# Editing a minibinder against a restriction endonuclease

Target, a gammaproteobacterial restriction endonuclease (possibly a single domain): MEFYELKKVNVSAEFSDAKRIATDLLEYLSRSDIADKIKNAHQFNAKSHDIQDIFLPKCLELGMTSEKKGLFVDQTVTRLRPDYYVEIGNTGLIMEVERGKTTANNMDLLDIWKCHLCKKANYLLLVVPVYRESGNGSRQKIFEHVVKRLSTFFEPENYVNVEAAFIIGYE

Starting binder, 69 residues: QKIEYSKKDAEKFTDLFEDLNKKLEKGKGEDPEKVKKKLRKEYNKKIDKNFPKPLRKKTKKLMVNQILQ

The binder's first and third helices lay against a hydrophobic patch of the target that included Leu109, Leu110, Trp113 and Phe153. Its first helix also formed salt bridges with target Arg79, while its N-terminal loop reached target Lys119, Asn122 and Asn161.

All structures and outcomes here were computed, and none came from an assay. Each round edited the parent sequence, the best design up to that point, and was compared with it.

## Round 1

The model suggested that Asn21→Tyr + Ile67→Leu lowered affinity. In the parent, Asn21 on helix 1 hydrogen-bonded to target Asn106, while Ile67 on helix 3 grazed target Asn106 and Leu109. The variant could not be placed reliably, so its contacts offered no explanation. Both edits were dropped.

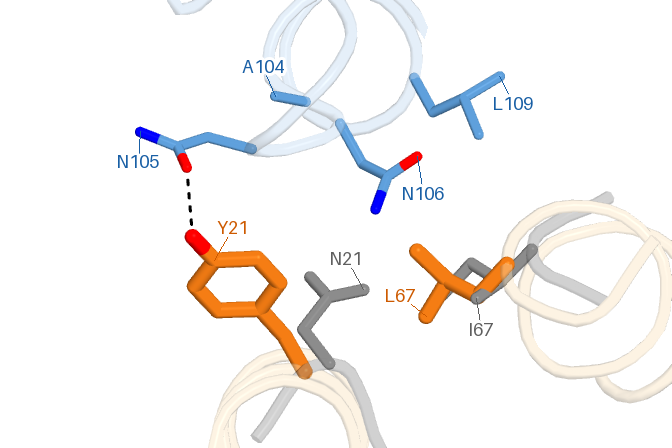
Asn21→Tyr + Ile67→Leu near target Asn105, Asn106 and Leu109, with old side chains gray, new ones orange and target residues blue. Each close-up shows one of several predicted models, with close polar atoms joined by dashes; only those that persist from model to model count as bonds in the text.

## Round 2

In a word, the prediction for Lys7→Glu + Thr59→Ile was better, and by a wide margin. Thr59 on helix 3 had made no lasting target contact, whereas isoleucine packed against target Trp113, plausibly burying more of that aromatic surface. On helix 1, Lys7 had rested on target Val77, and glutamate only skimmed Thr76 and Val77. Binder Ile3 and Tyr5 also gained contacts with target His116. Neither edit was isolated, and both entered the parent sequence.

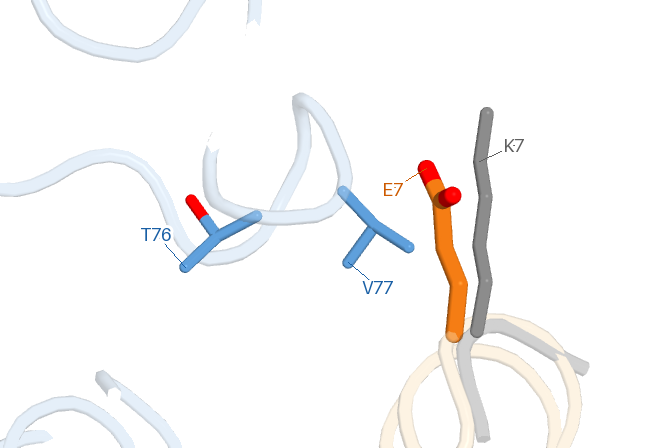
Lys7→Glu beside target Thr76 and Val77.

## Round 3

Gln1→Ala + Asp15→Asn came back with diminished predicted affinity. Either residue at the binder's N-terminus only brushed target Asn161. On helix 1, Asp15's salt bridge with target Arg79 became a neutral hydrogen bond. Losing the charge pairing seemed the likelier cause, though it was not tested alone. The parent stood.

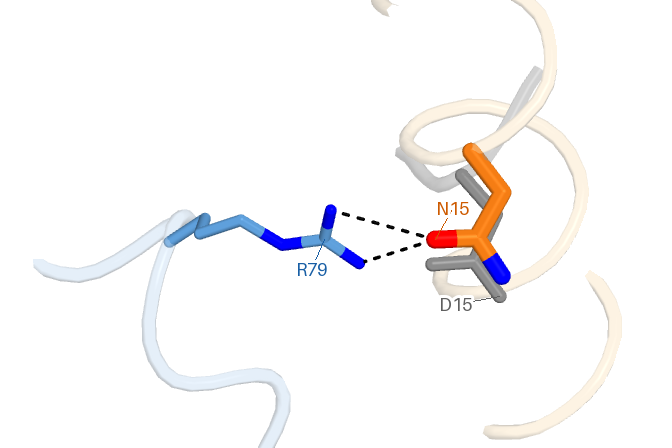
Asp15→Asn beside target Arg79.

## Round 4

Per the model, binding moved downward after Ile3→Leu + Phe17→Trp. In the N-terminal loop, leucine kept Ile3's backbone hydrogen bond to target Asn161 but lost its packing on His116. On helix 1, tryptophan added target Leu109 to Phe17's partners, Asn106 and Leu110, while binder Asn21 lost its bond to the target's Asn105 backbone. The larger ring may have displaced its neighbour, but either edit could have been responsible. Neither was kept.

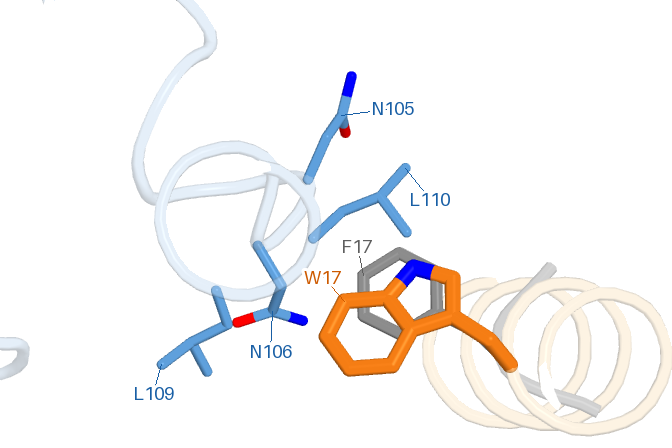
Phe17→Trp among target Asn105, Asn106, Leu109 and Leu110.

## Round 5

Glu4→Arg seemed not to matter for predicted binding. Glu4, in the N-terminal loop, had formed a salt bridge with target Lys119, and arginine found no consistent partner. New packing elsewhere, including binder Ala10 against target Leu117, may have offset the loss. The parent was retained.

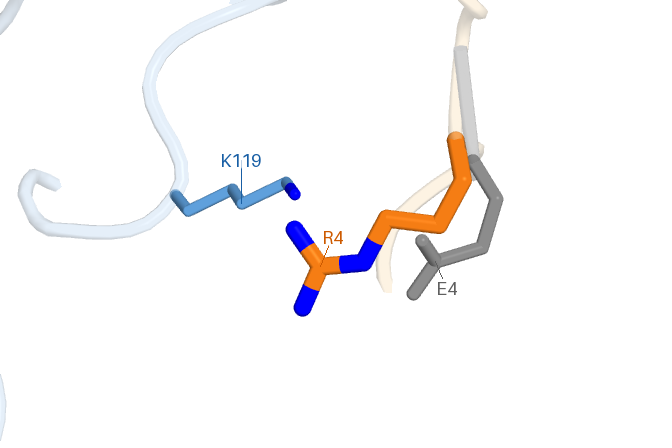
Glu4→Arg near target Lys119.

## Round 6

The model suggested that Tyr5→Met + Asn21→Tyr left affinity far lower. Tyr5 had lain across target Trp113, His116 and Leu117 and hydrogen-bonded to His116, a bond that methionine lacks the hydroxyl to reproduce. Asn21 had bonded to target Asn106 and the Asn105 backbone. As in the earlier round with Tyr21, no trustworthy pose emerged, casting suspicion on that bulky residue without clearing Met5. Both edits were discarded.

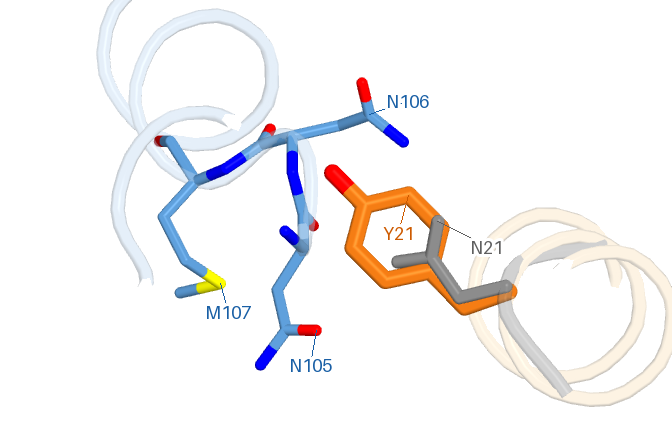
Asn21→Tyr near target Asn105, Asn106 and Met107, with the variant laid onto the earlier design's pose.

## Round 7

Summed up briefly, Lys2→Phe + Phe17→Val was predicted to be much worse. Lys2 had tied the binder's loop to target Asn122 and the backbones of Cys118 and Ala121, and phenylalanine's side chain cannot donate such hydrogen bonds. Valine offered much less surface than Phe17 for covering target Asn106 and Leu110. The variant's placement was uncertain, so these explanations remained inferences. The parent stayed.

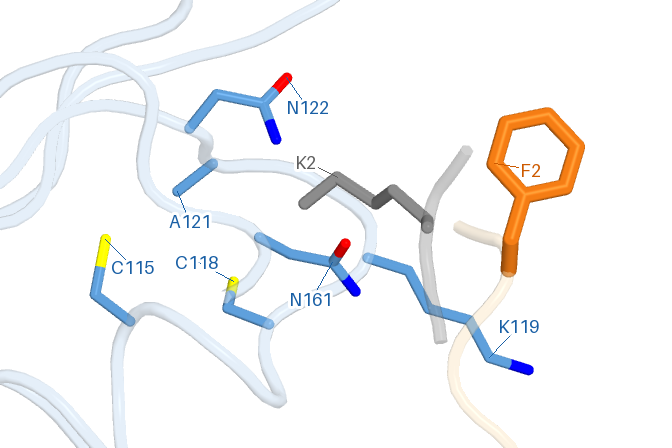
Lys2→Phe near target Cys118, Lys119, Ala121, Asn122 and Asn161.

## Round 8

The status of Asn44→Glu + Lys58→Leu was reduced computed affinity. Position 44, on helix 2, stayed clear of the target. On helix 3, leucine traded Lys58's hydrogen bond to the target's Tyr159 backbone for packing on Trp113, His116 and Val160. Binder Lys2 also lost its bonds to the target backbone. Added hydrophobic contact apparently failed to repay the polar losses, and the pair was dropped.

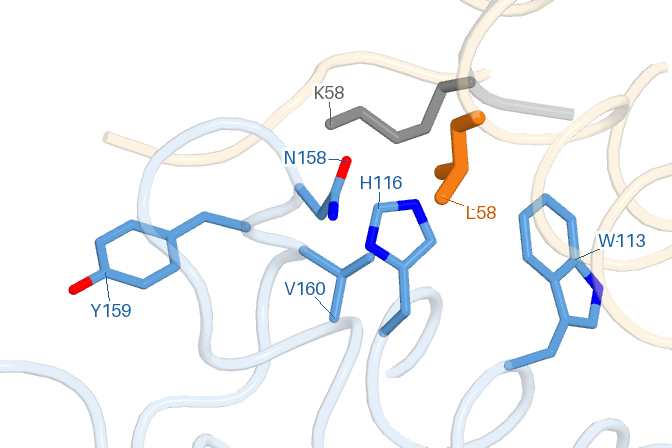
Lys58→Leu among target Trp113, His116, Tyr159 and Val160.

## Round 9

Per the model, binding moved sharply upward after Thr14→Met. Threonine on helix 1 had packed only against target Arg79, while methionine also reached Leu80 and Leu110. Its long, flexible, nonpolar side chain probably filled space that threonine left open. Binder Glu7 gained a hydrogen bond to target Thr76, the backbone of binder Glu11 bonded to Arg79, and binder Lys58 settled against Trp113. Met14 joined the parent sequence.

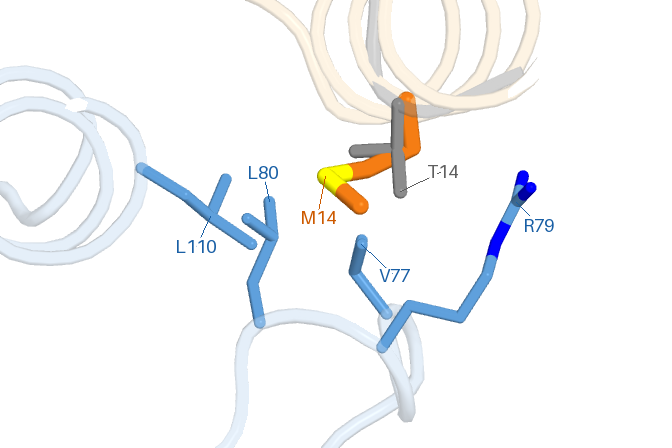
Thr14→Met among target Val77, Arg79, Leu80 and Leu110.

## Round 10

Lys60→Met appeared to hurt predicted binding. Neither residue at this helix 3 position made sustained contact with the target, so the interface did not explain the result. Lys60 was kept.

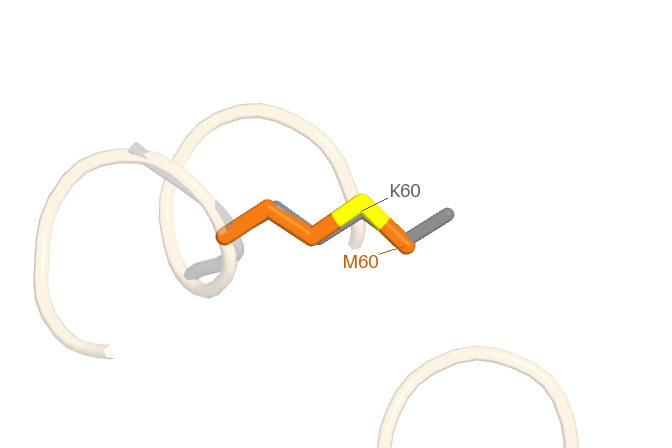
Lys60→Met, with no target residue close enough to draw.

## Round 11

The model suggested that Asn21→Thr + Val64→Ile left affinity far below the parent's. Threonine only grazed target Asn106, giving up Asn21's hydrogen bonds there and to the Asn105 backbone. Binder Phe17 also lost contact with Asn106. Position 64, on helix 3, remained off the interface. Together with the tyrosine variants, this hinted that asparagine's amide and reach mattered, though position 21 never changed alone. Both edits were dropped.

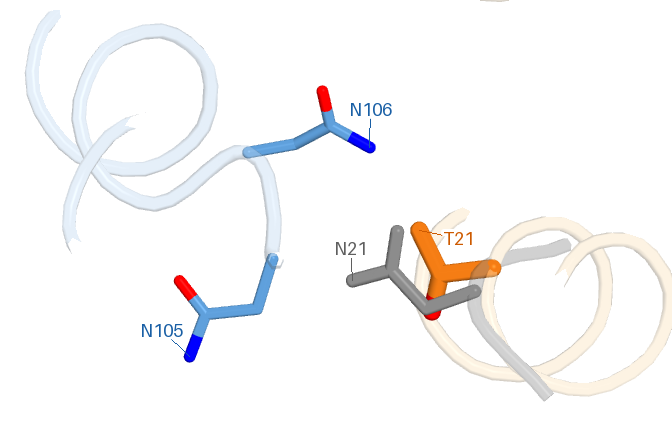
Asn21→Thr beside target Asn105 and Asn106.

## Round 12

The one-word forecast for Glu4→Arg, now on the Met14 parent, was worse. Glu4 made only marginal contact with target Lys119 in this parent, but arginine brought a positive charge close to it. Binder Glu7 also lost its packing on target Thr76. Repulsion could explain the difference from round 5, where arginine had not engaged the lysine. Glu4 stayed.

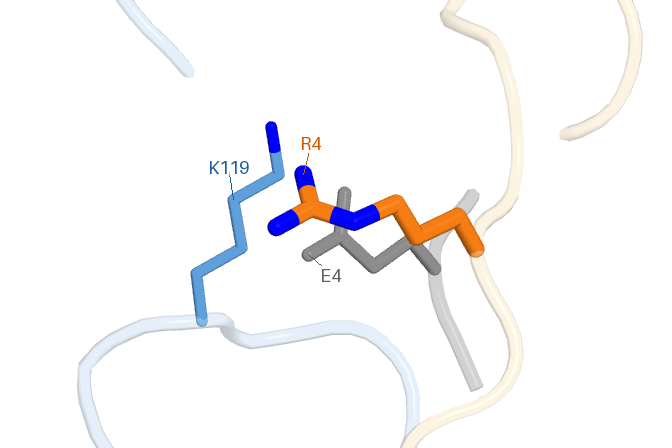
Glu4→Arg near target Lys119.

## Round 13

Phe17→Met returned with greatly diminished predicted affinity. Methionine kept target Leu110 and reached Trp113 but left Asn106. Along the same helix, binder Glu11 and Met14 lost contacts with target Arg79. Since the tryptophan and valine variants had also fallen behind, albeit with companion edits, a flat ring of phenylalanine's size seemed to seat helix 1 best. The edit was discarded.

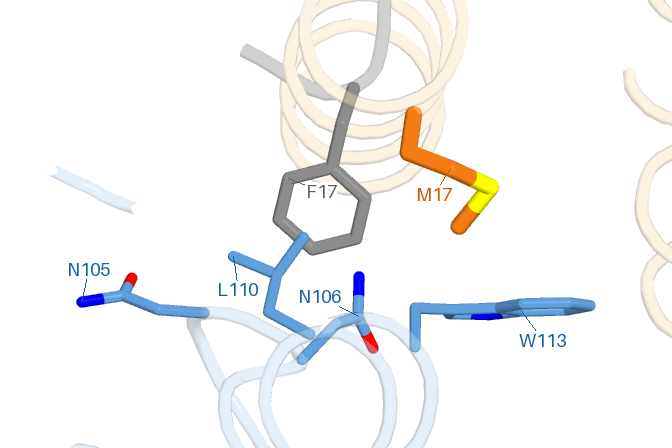
Phe17→Met among target Asn105, Asn106, Leu110 and Trp113.

## Round 14

Per the model, binding moved steeply downward after Lys2→Ile + Met14→Asp. Isoleucine merely brushed target Lys119, losing Lys2's hydrogen bonds to Asn122 and the nearby backbone. Binder Ile3 and Tyr5 lost hydrogen bonds too. Aspartate gained a salt bridge with target Arg79 and packed on Val77 but gave up Met14's contacts with Leu80 and Leu110. Either loss could have outweighed the new charge pair. The parent was unchanged.

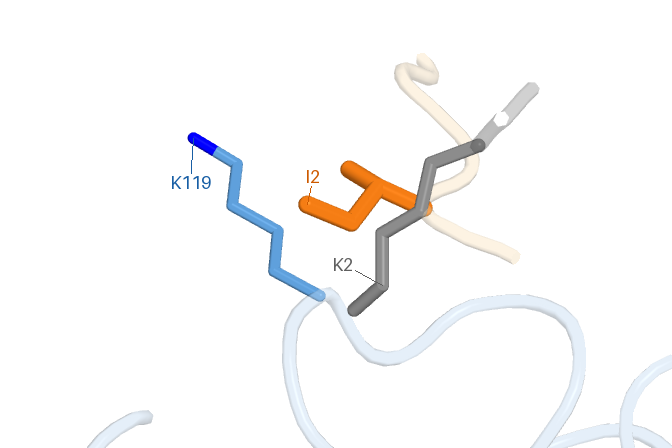
Lys2→Ile near target Lys119, with the old binder laid onto the new pose.

## Round 15

Phe13→Tyr looked harmful to modelled binding. Phe13 on helix 1 had packed against target Trp113 and Leu117, and tyrosine retained only Trp113. Binder Lys58 and Leu62 shifted toward target Val160, leaving Trp113 and Leu109 respectively. The added hydroxyl was probably a poor match for this nonpolar surface. Phe13 was retained.

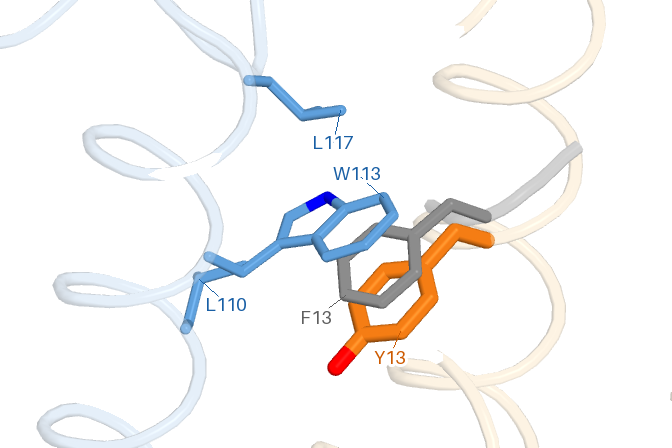
Phe13→Tyr among target Leu110, Trp113 and Leu117.

## Round 16

The model suggested that Lys58→Trp lowered affinity. Tryptophan spread over target Trp113, His116, Tyr159 and Val160 but, like leucine earlier, lost the hydrogen bond to the Tyr159 backbone. The binder's N-terminal loop rearranged, gaining some contacts but losing hydrogen bonds from Lys2, Ile3 and Tyr5. Hydrophobic bulk here seemed to disturb the polar network. The edit was dropped.

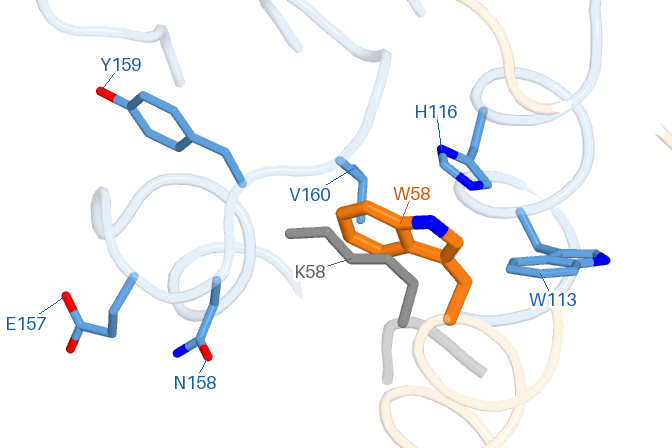
Lys58→Trp among target Trp113, His116, Tyr159 and Val160.

## What the predictions favored

The best design carried Lys7→Glu + Thr14→Met + Thr59→Ile. Its modelled interface was confident, and it was predicted to bind far better than the start.

Final binder: QKIEYSEKDAEKFMDLFEDLNKKLEKGKGEDPEKVKKKLRKEYNKKIDKNFPKPLRKKIKKLMVNQILQ

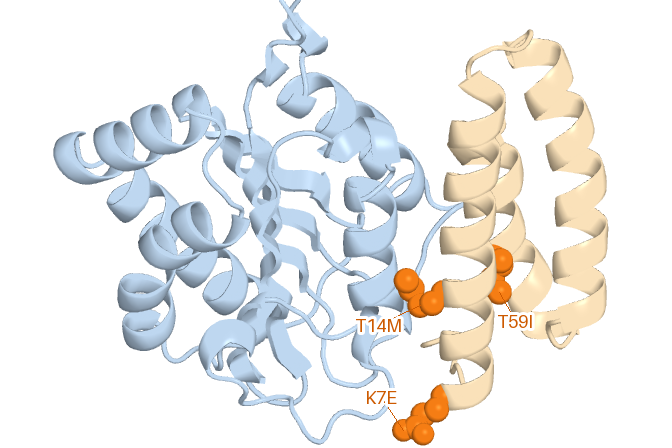
The final complex, with the target pale blue, the binder pale orange and side chains that differ from the start as orange spheres.

The predictions favored well-fitted nonpolar side chains at the centre of the site. Binder position 14 suited a long, flexible residue reaching target Leu80 and Leu110, and positions 13 and 17 suited phenylalanine. Binder Tyr5, Ile59 and Leu62 helped cover target Trp113, although Ile59's benefit was never separated from Glu7's.

Around that core, the predictions favored polar partners: binder Lys2 and Lys58 for the target's loop backbones, Asn21 for Asn105 and Asn106, and acidic Asp15 and Glu18 for Arg79. Support for Lys2, Asp15 and Asn21 came from paired edits, and Glu18 was never varied.

The changes to avoid, according to the model, were trading those hydrogen bonds for hydrophobic bulk, resizing Phe17, adding a hydroxyl at position 13 and bringing positive charge close to target Lys119.